Our target is a bacterial YdhG-like domain-containing protein, with this sequence: MWICPRCGREFKRTDQGHYCGKAPKTVLEYIDTQPIETHSHLKEMMNAIKNSVPCANECILWSMPYYEKEGKSISFSACKKHISFYVGVETIEKFALELKGFVTKKNAIYLPYDKALPTELIENIVKWCLS

The starting minibinder has this one: GFDLRPFGANAHLAQQLVDVIEYFKENGLAEFFPREVEMMEGLLEDLIEEVRDDPDSWFGDPEYIRRVAKEKAEYRKRLIEKVRQ

Predicted starting complex, target first:
Amino acid sequence: MWICPRCGREFKRTDQGHYCGKAPKTVLEYIDTQPIETHSHLKEMMNAIKNSVPCANECILWSMPYYEKEGKSISFSACKKHISFYVGVETIEKFALELKGFVTKKNAIYLPYDKALPTELIENIVKWCLS
Amino acid sequence: GFDLRPFGANAHLAQQLVDVIEYFKENGLAEFFPREVEMMEGLLEDLIEEVRDDPDSWFGDPEYIRRVAKEKAEYRKRLIEKVRQ
């Protein structure tokens, strides 16, 4: 048994790697755990999703903001230099033309902190995903 | 097994994601939650890339973390391929 000297959390293994601090329970708490310079982008992301589909369920799942409505879901995570917006493979295909100029992966869109968020595009994608 | 303890919070999260993804696939949950498995795999890939790009954020050996994550991903691929045969 080991107690982390920094946060006081208990683990079975000595020097257990962990998120050192309280696990966030809300998206606002999640944002608070991130570097201060990312907060405005993360809050804009949260607000764009909420404005698009106000009735979507919002929570933390698998350590990231998660949004669900009627069996459909999206999520995002704060990476060091960008937000990763996980929208599913079909969404990347659907919005391929609009996503020219963005870095995309199989199921994710990278939204860098050093550029303004494409709020209208995000809102259109969220509406389509959670329709 | 895979032990990411020396590598800090991102390594711990990566280990948890690998374990959850394996649980879903081994227990027949992946077919009911395909979007969620995709999300977890996307986040895992991003965590691996962040270790590669900034090893100080992990407080450890980034090559070890990358190898462990790749080995779990390859094991998962081989398991899926065997089920399809």

Every structure and binding outcome I describe is a computer prediction, and none has been measured.

Round one is E38N, in the binder's second helix, and following this swap the binder is predicted to bind less tightly. E38 sits near the target's E90, a like charge, and hydrogen-bonds through its backbone to the target's N107. Removing that repulsion sounds helpful, but the variant cannot be placed reliably on the target, so we have no contacts to explain the result. The starting design remains the running best.

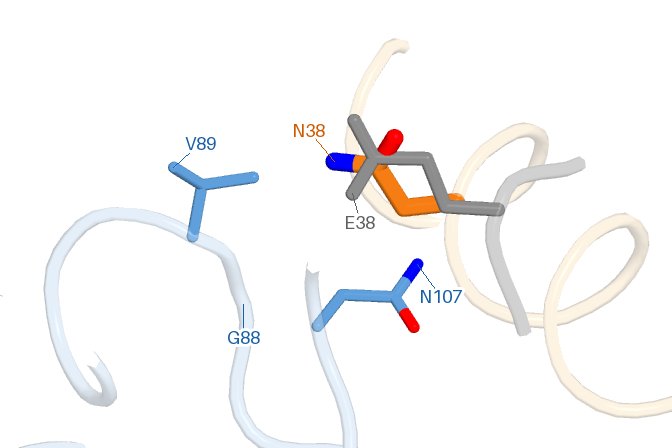
E38N beside target G88, V89 and N107, with the old side chain gray, the new one orange and target residues blue. These views use one predicted model apiece and draw its polar contacts as dashes; the text goes by what most predictions agree on, which may be fewer bonds.

Round two is K72F, in the third helix, and the prediction is that it greatly strengthens binding. The lysine has no lasting partner, whereas the phenylalanine rests against the target's W62. Covering a tryptophan with another aromatic ring is a plausible source of the gain, although the whole binder also shifts, and its R35 loses a salt bridge to target E90. We carry K72F forward.

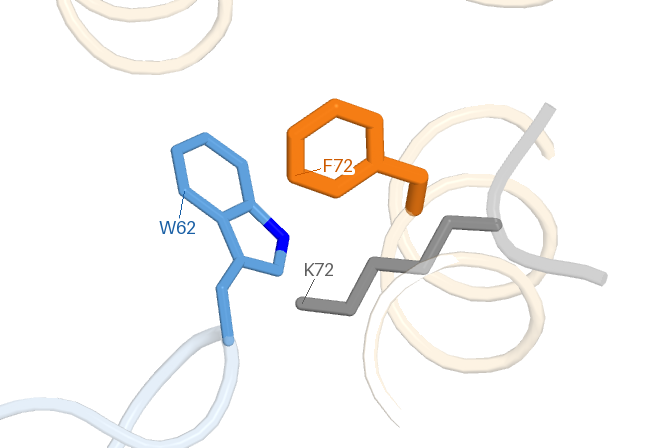
K72F and target W62, with the old binder laid onto the new pose.

Round three is D46F, and the computed verdict is a severely impaired binder. From the second helix, D46 hydrogen-bonds to the target's S84, Y86 and Y110. Phenylalanine still touches this patch but cannot make those bonds. I infer that this cluster of hydroxyl groups needs an acceptor such as a carboxylate, and that nonpolar bulk is a poor substitute.

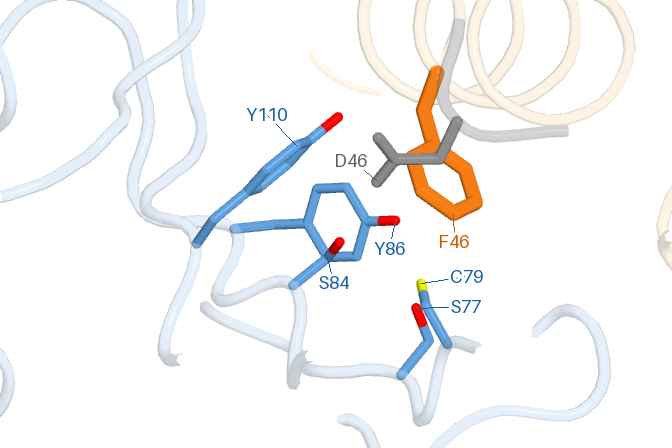
D46F among target S77, C79, S84, Y86 and Y110.

In round four, following F59Y, the target should be bound about as well as by the running best. This residue, in the loop between the binder's second and third helices, lies against target A78 and C79. Tyrosine keeps that packing and adds a hydrogen bond to the A78 backbone, which may only repay the cost of taking its hydroxyl out of water. We keep F59.

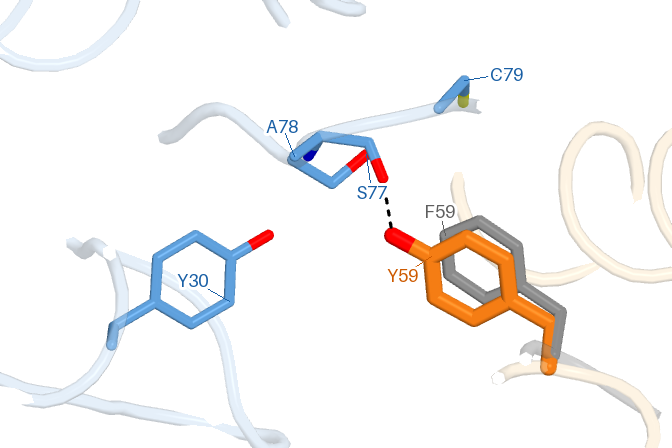
F59Y with target Y30, S77, A78 and C79.

Round five combines V68F, E71S and F72H in the third helix, and predicted binding goes down. The new F68 and H72 both contact the target's W62, the histidine with a hydrogen bond. But serine gives up E71's packing against that tryptophan and its bonds to the target backbone at W62 and S63. That loss could outweigh the gains, though I cannot separate the three swaps.

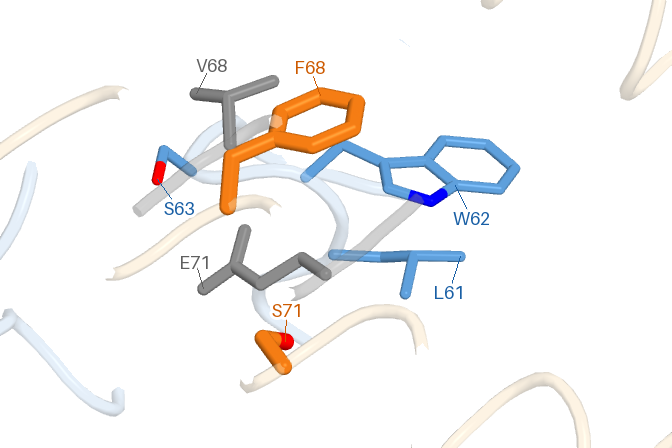
E71S and V68F near target L61, W62 and S63.

Round six brings E38A, D56Q and P62I, after which the binder is expected to bind about as tightly as the running best. Alanine lets go of target V89 but still touches N107. In the binder's loop, glutamine loses D56's salt bridge to target R13 while staying in contact, and binder position 62 only grazes target R9 either way. The binder's R35 regains its salt bridge to target E90, so losses and gains may cancel. None of these swaps is kept.

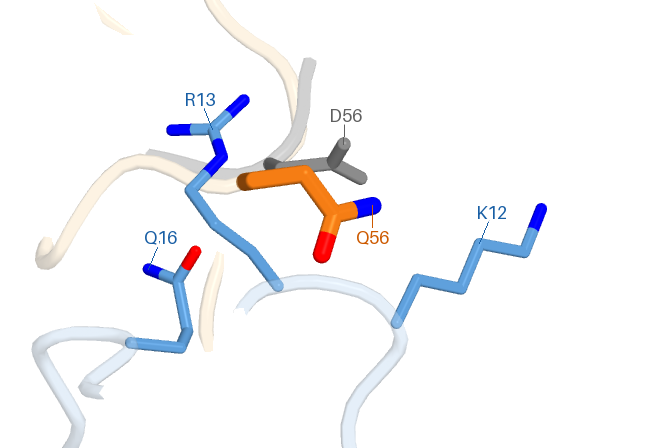
D56Q with target K12, R13 and Q16.

Round seven is D46I, E50S and F59H, and the prediction is that together they sharply weaken binding. Isoleucine cannot hydrogen-bond to the target's S84, Y86 and Y110, serine loses E50's bond to the backbone of target K80, and histidine loses F59's contact with target A78. The blame may be shared, but the result fits round three, where a nonpolar residue also replaces D46.

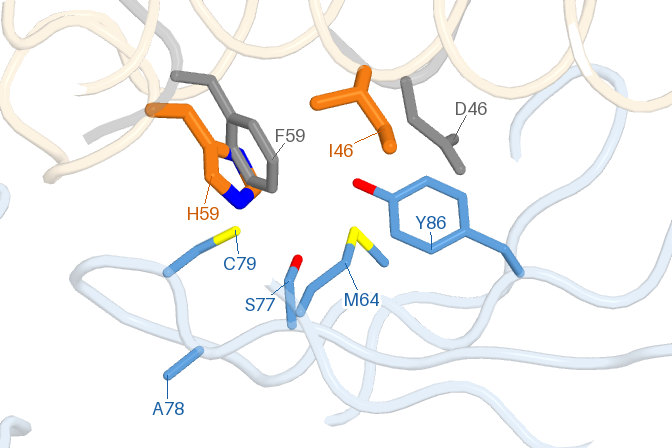
D46I and F59H with target M64, S77, A78, C79 and Y86, the old binder laid onto the new pose.

For round eight, D61I, the modelled verdict is an impaired binder. This loop aspartate forms a salt bridge with the target's R9, leans on its H18 and hydrogen-bonds to the backbone of its Y19. Isoleucine holds on to none of them, and the binder's nearby D56 also loses its salt bridge to target R13. D61 seems to be a polar anchor for the loop.

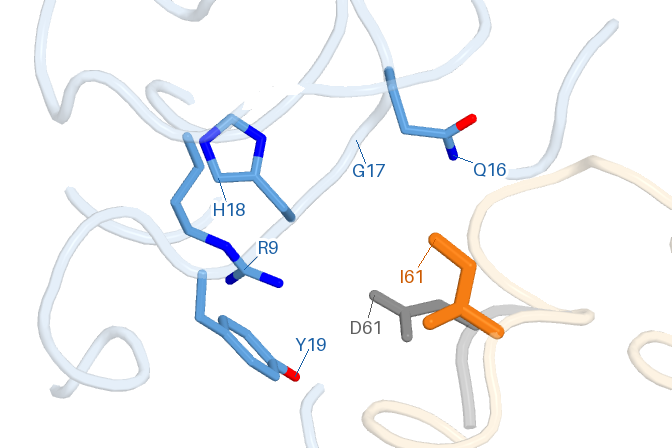
D61I with target R9, Q16, G17, H18 and Y19.

In round nine, following E36Q, the target is predicted to be bound about as well as before. In the running best, this second-helix glutamate only brushes target W62 and S73, and glutamine is similarly loose. The charge appears to matter little here, and E36 stays.

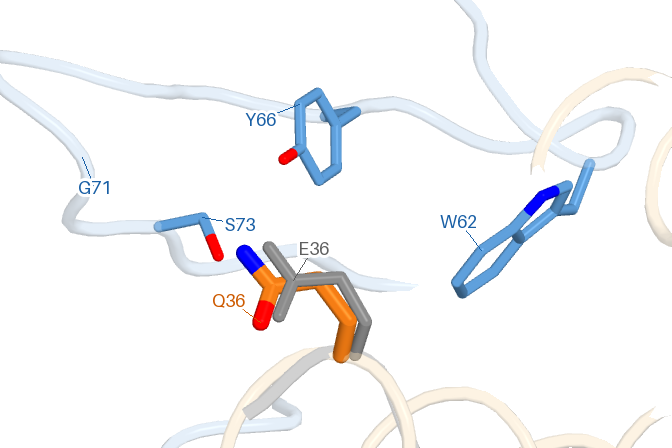
E36Q near target W62, Y66, G71 and S73.

Round ten is W58K, in the binder's loop, and what happens to computed binding is that it goes up. Tryptophan lies against the target's G17, H18 and Y19. Lysine gives up Y19, keeps the others, and hydrogen-bonds to target Q34 and the backbone of target A78. A flexible chain with a donor at its tip apparently suits this spot better than a large ring. W58K joins the running best.

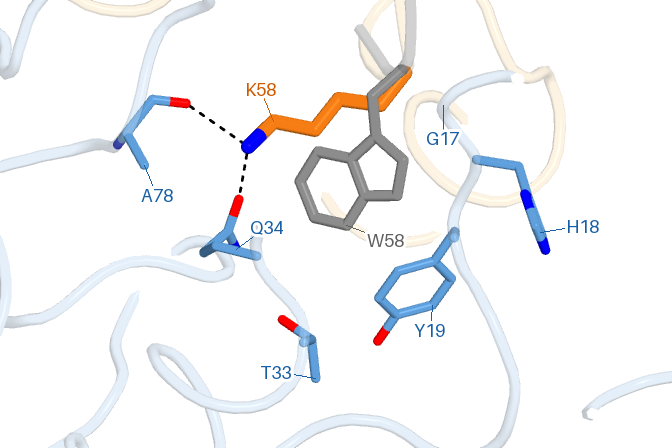
W58K among target G17, H18, Y19, T33, Q34 and A78.

Round eleven is F72V, and with it the binder is expected to bind less tightly. Valine still touches the target's W62, so the partner is unchanged. Presumably its small, branched side chain covers less of the tryptophan than a phenyl ring does.

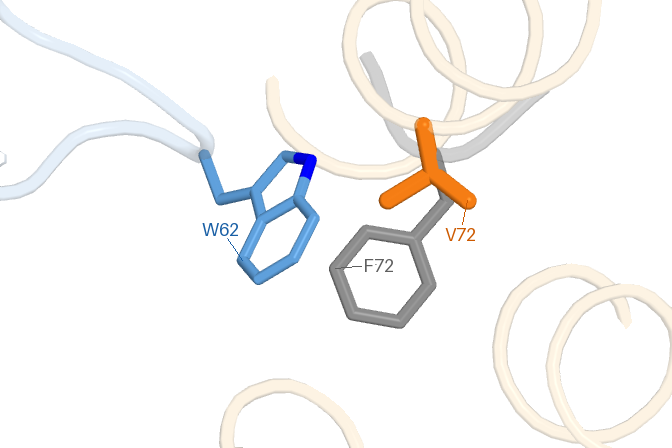
F72V beside target W62.

Round twelve is L43F, in the second helix, and the prediction is that it weakens binding. Both side chains nestle against target M64 and Y86. With the ring in place, however, the binder's E36 loses target W62 and S73, and its M39 loses target S75. The extra bulk may disturb the fit of neighboring helical turns.

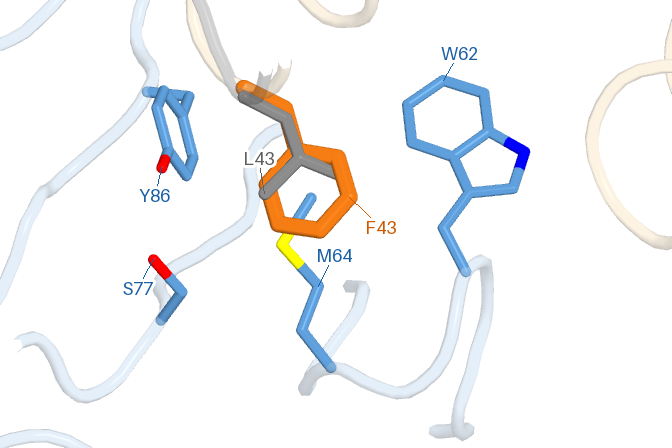
L43F with target W62, M64, S77 and Y86.

Round thirteen combines E38T, E49W and F72L, and the computed verdict is a much poorer binder. Threonine loses E38's packing and hydrogen bond with target V89. Tryptophan, also on the second helix, finds no stable partner, whereas E49 pairs with the charge of target K105 and hydrogen-bonds to target Y110. Leucine still meets target W62, but without an aromatic ring. Several losses may be adding up, and none is isolated.

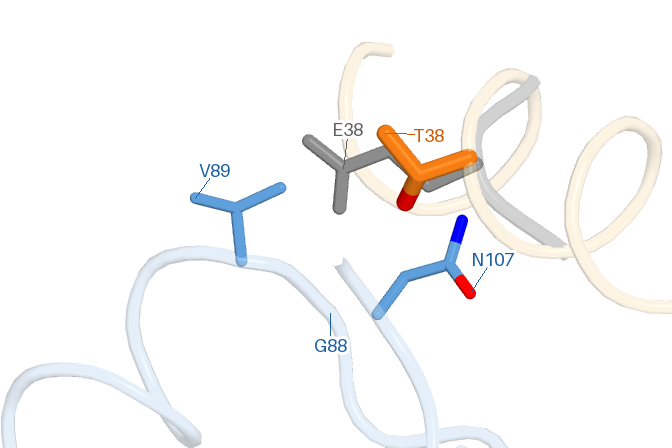
E38T beside target G88, V89 and N107.

In round fourteen, following G42L, the target is expected to be bound far worse than by the running best. Glycine only skims the target's Y86 and N107, and leucine presses against both. Yet the binder's R35 and E36 lose their hydrogen bonds to target S73. My reading is that glycine lets the second helix lie close, and a large side chain wedges it out of position.

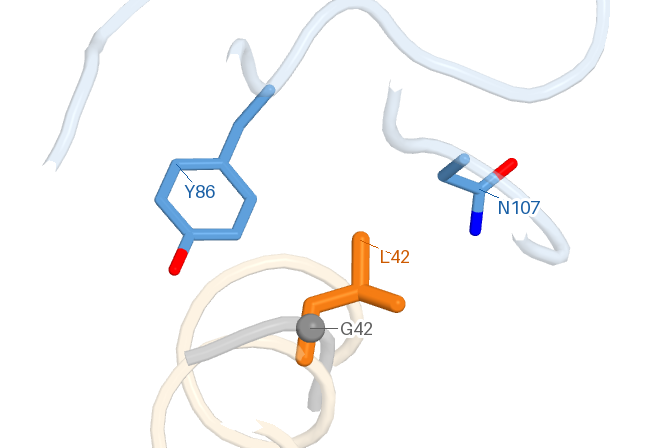
G42L with target Y86 and N107.

Round fifteen is L43Y, and modelled binding goes down. Tyrosine keeps leucine's contacts with target M64 and Y86, and adds target S77 and a hydrogen bond to the backbone of target W62. As with phenylalanine, though, the binder's E36 loses its hold on target W62 and S73. Both rings fare worse, which suggests that this site prefers leucine's size and shape.

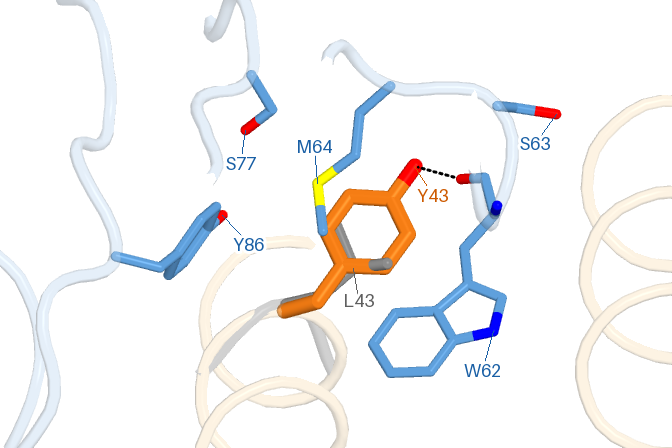
L43Y among target W62, S63, M64, S77 and Y86.

Round sixteen brings L47M in the second helix with K77D and L79S in the third, and this binder is predicted to bind more tightly. None of these positions engages the target consistently, before or after. Elsewhere, binder R35 and E50 gain packing against target G88 and K80 respectively, while binder E71 loses a bond to the backbone of target W62. These small changes do not really explain the gain, and no single swap can take credit. All three go forward.

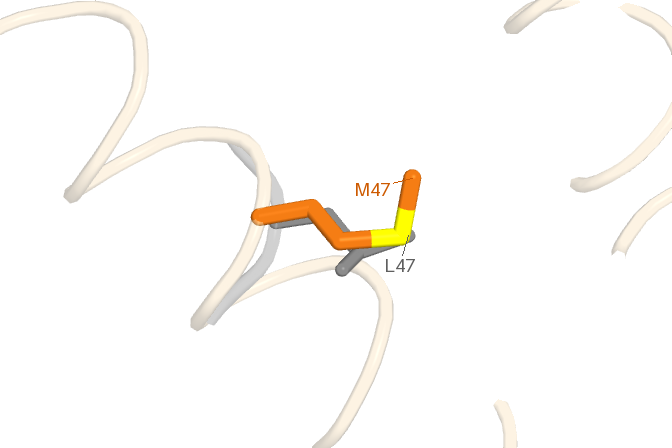
L47M, with no target residue close enough to be drawn.

Round seventeen is E49L, and the expectation is that it leaves binding about unchanged. Leucine gives up the glutamate's hydrogen bond to target Y110 and makes only glancing contact with that residue and target K105. That bond therefore looks dispensable, but the swap offers no clear advantage and is not kept.

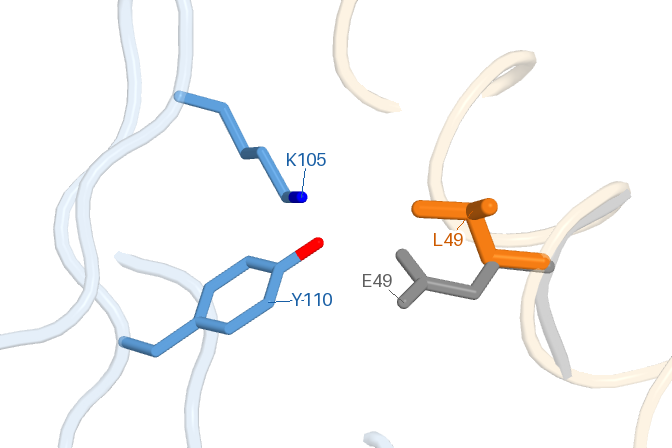
E49L near target K105 and Y110.

The best design overall carries L47M, W58K, K72F, K77D and L79S. It is predicted to bind far better than the start, with a confidently modelled interface, and this is its sequence: GFDLRPFGANAHLAQQLVDVIEYFKENGLAEFFPREVEMMEGLLEDMIEEVRDDPDSKFGDPEYIRRVAKEFAEYRDRSIEKVRQ

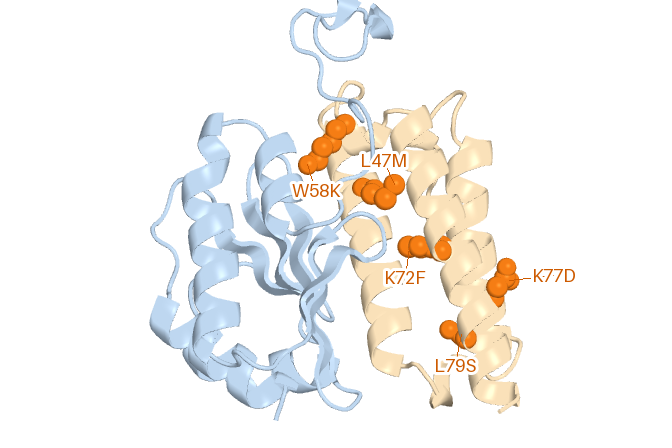
The final complex, with the target pale blue, the binder pale orange and the side chains that differ from the start as orange spheres.

So what does this target want from a binder? Along the binder's second helix, the predictions favor aspartate at 46, facing the hydroxyls of target S84, Y86 and Y110, with glycine at 42 and leucine at 43, where room seems limited. Binder R35 and M39 also sit in the interface, though no swap tests them. In the binder's loop, the predictions favor aspartate at 61 for target R9 and lysine at 58 for target Q34 and A78, and they accept either phenylalanine or tyrosine at 59. On the third helix, they favor phenylalanine at 72 against target W62 and, less certainly, glutamate at 71 beside it.

Binder positions 36 and 49 each tolerate a swap that removes their charge, while 38 gives mixed results and is safest left as glutamate. The predictions argue against bulky nonpolar residues at 42, 46 and 61, aromatic rings at 43, and lysine or valine at 72. An added contact does not by itself improve predicted binding, especially when it comes at the expense of its neighbors.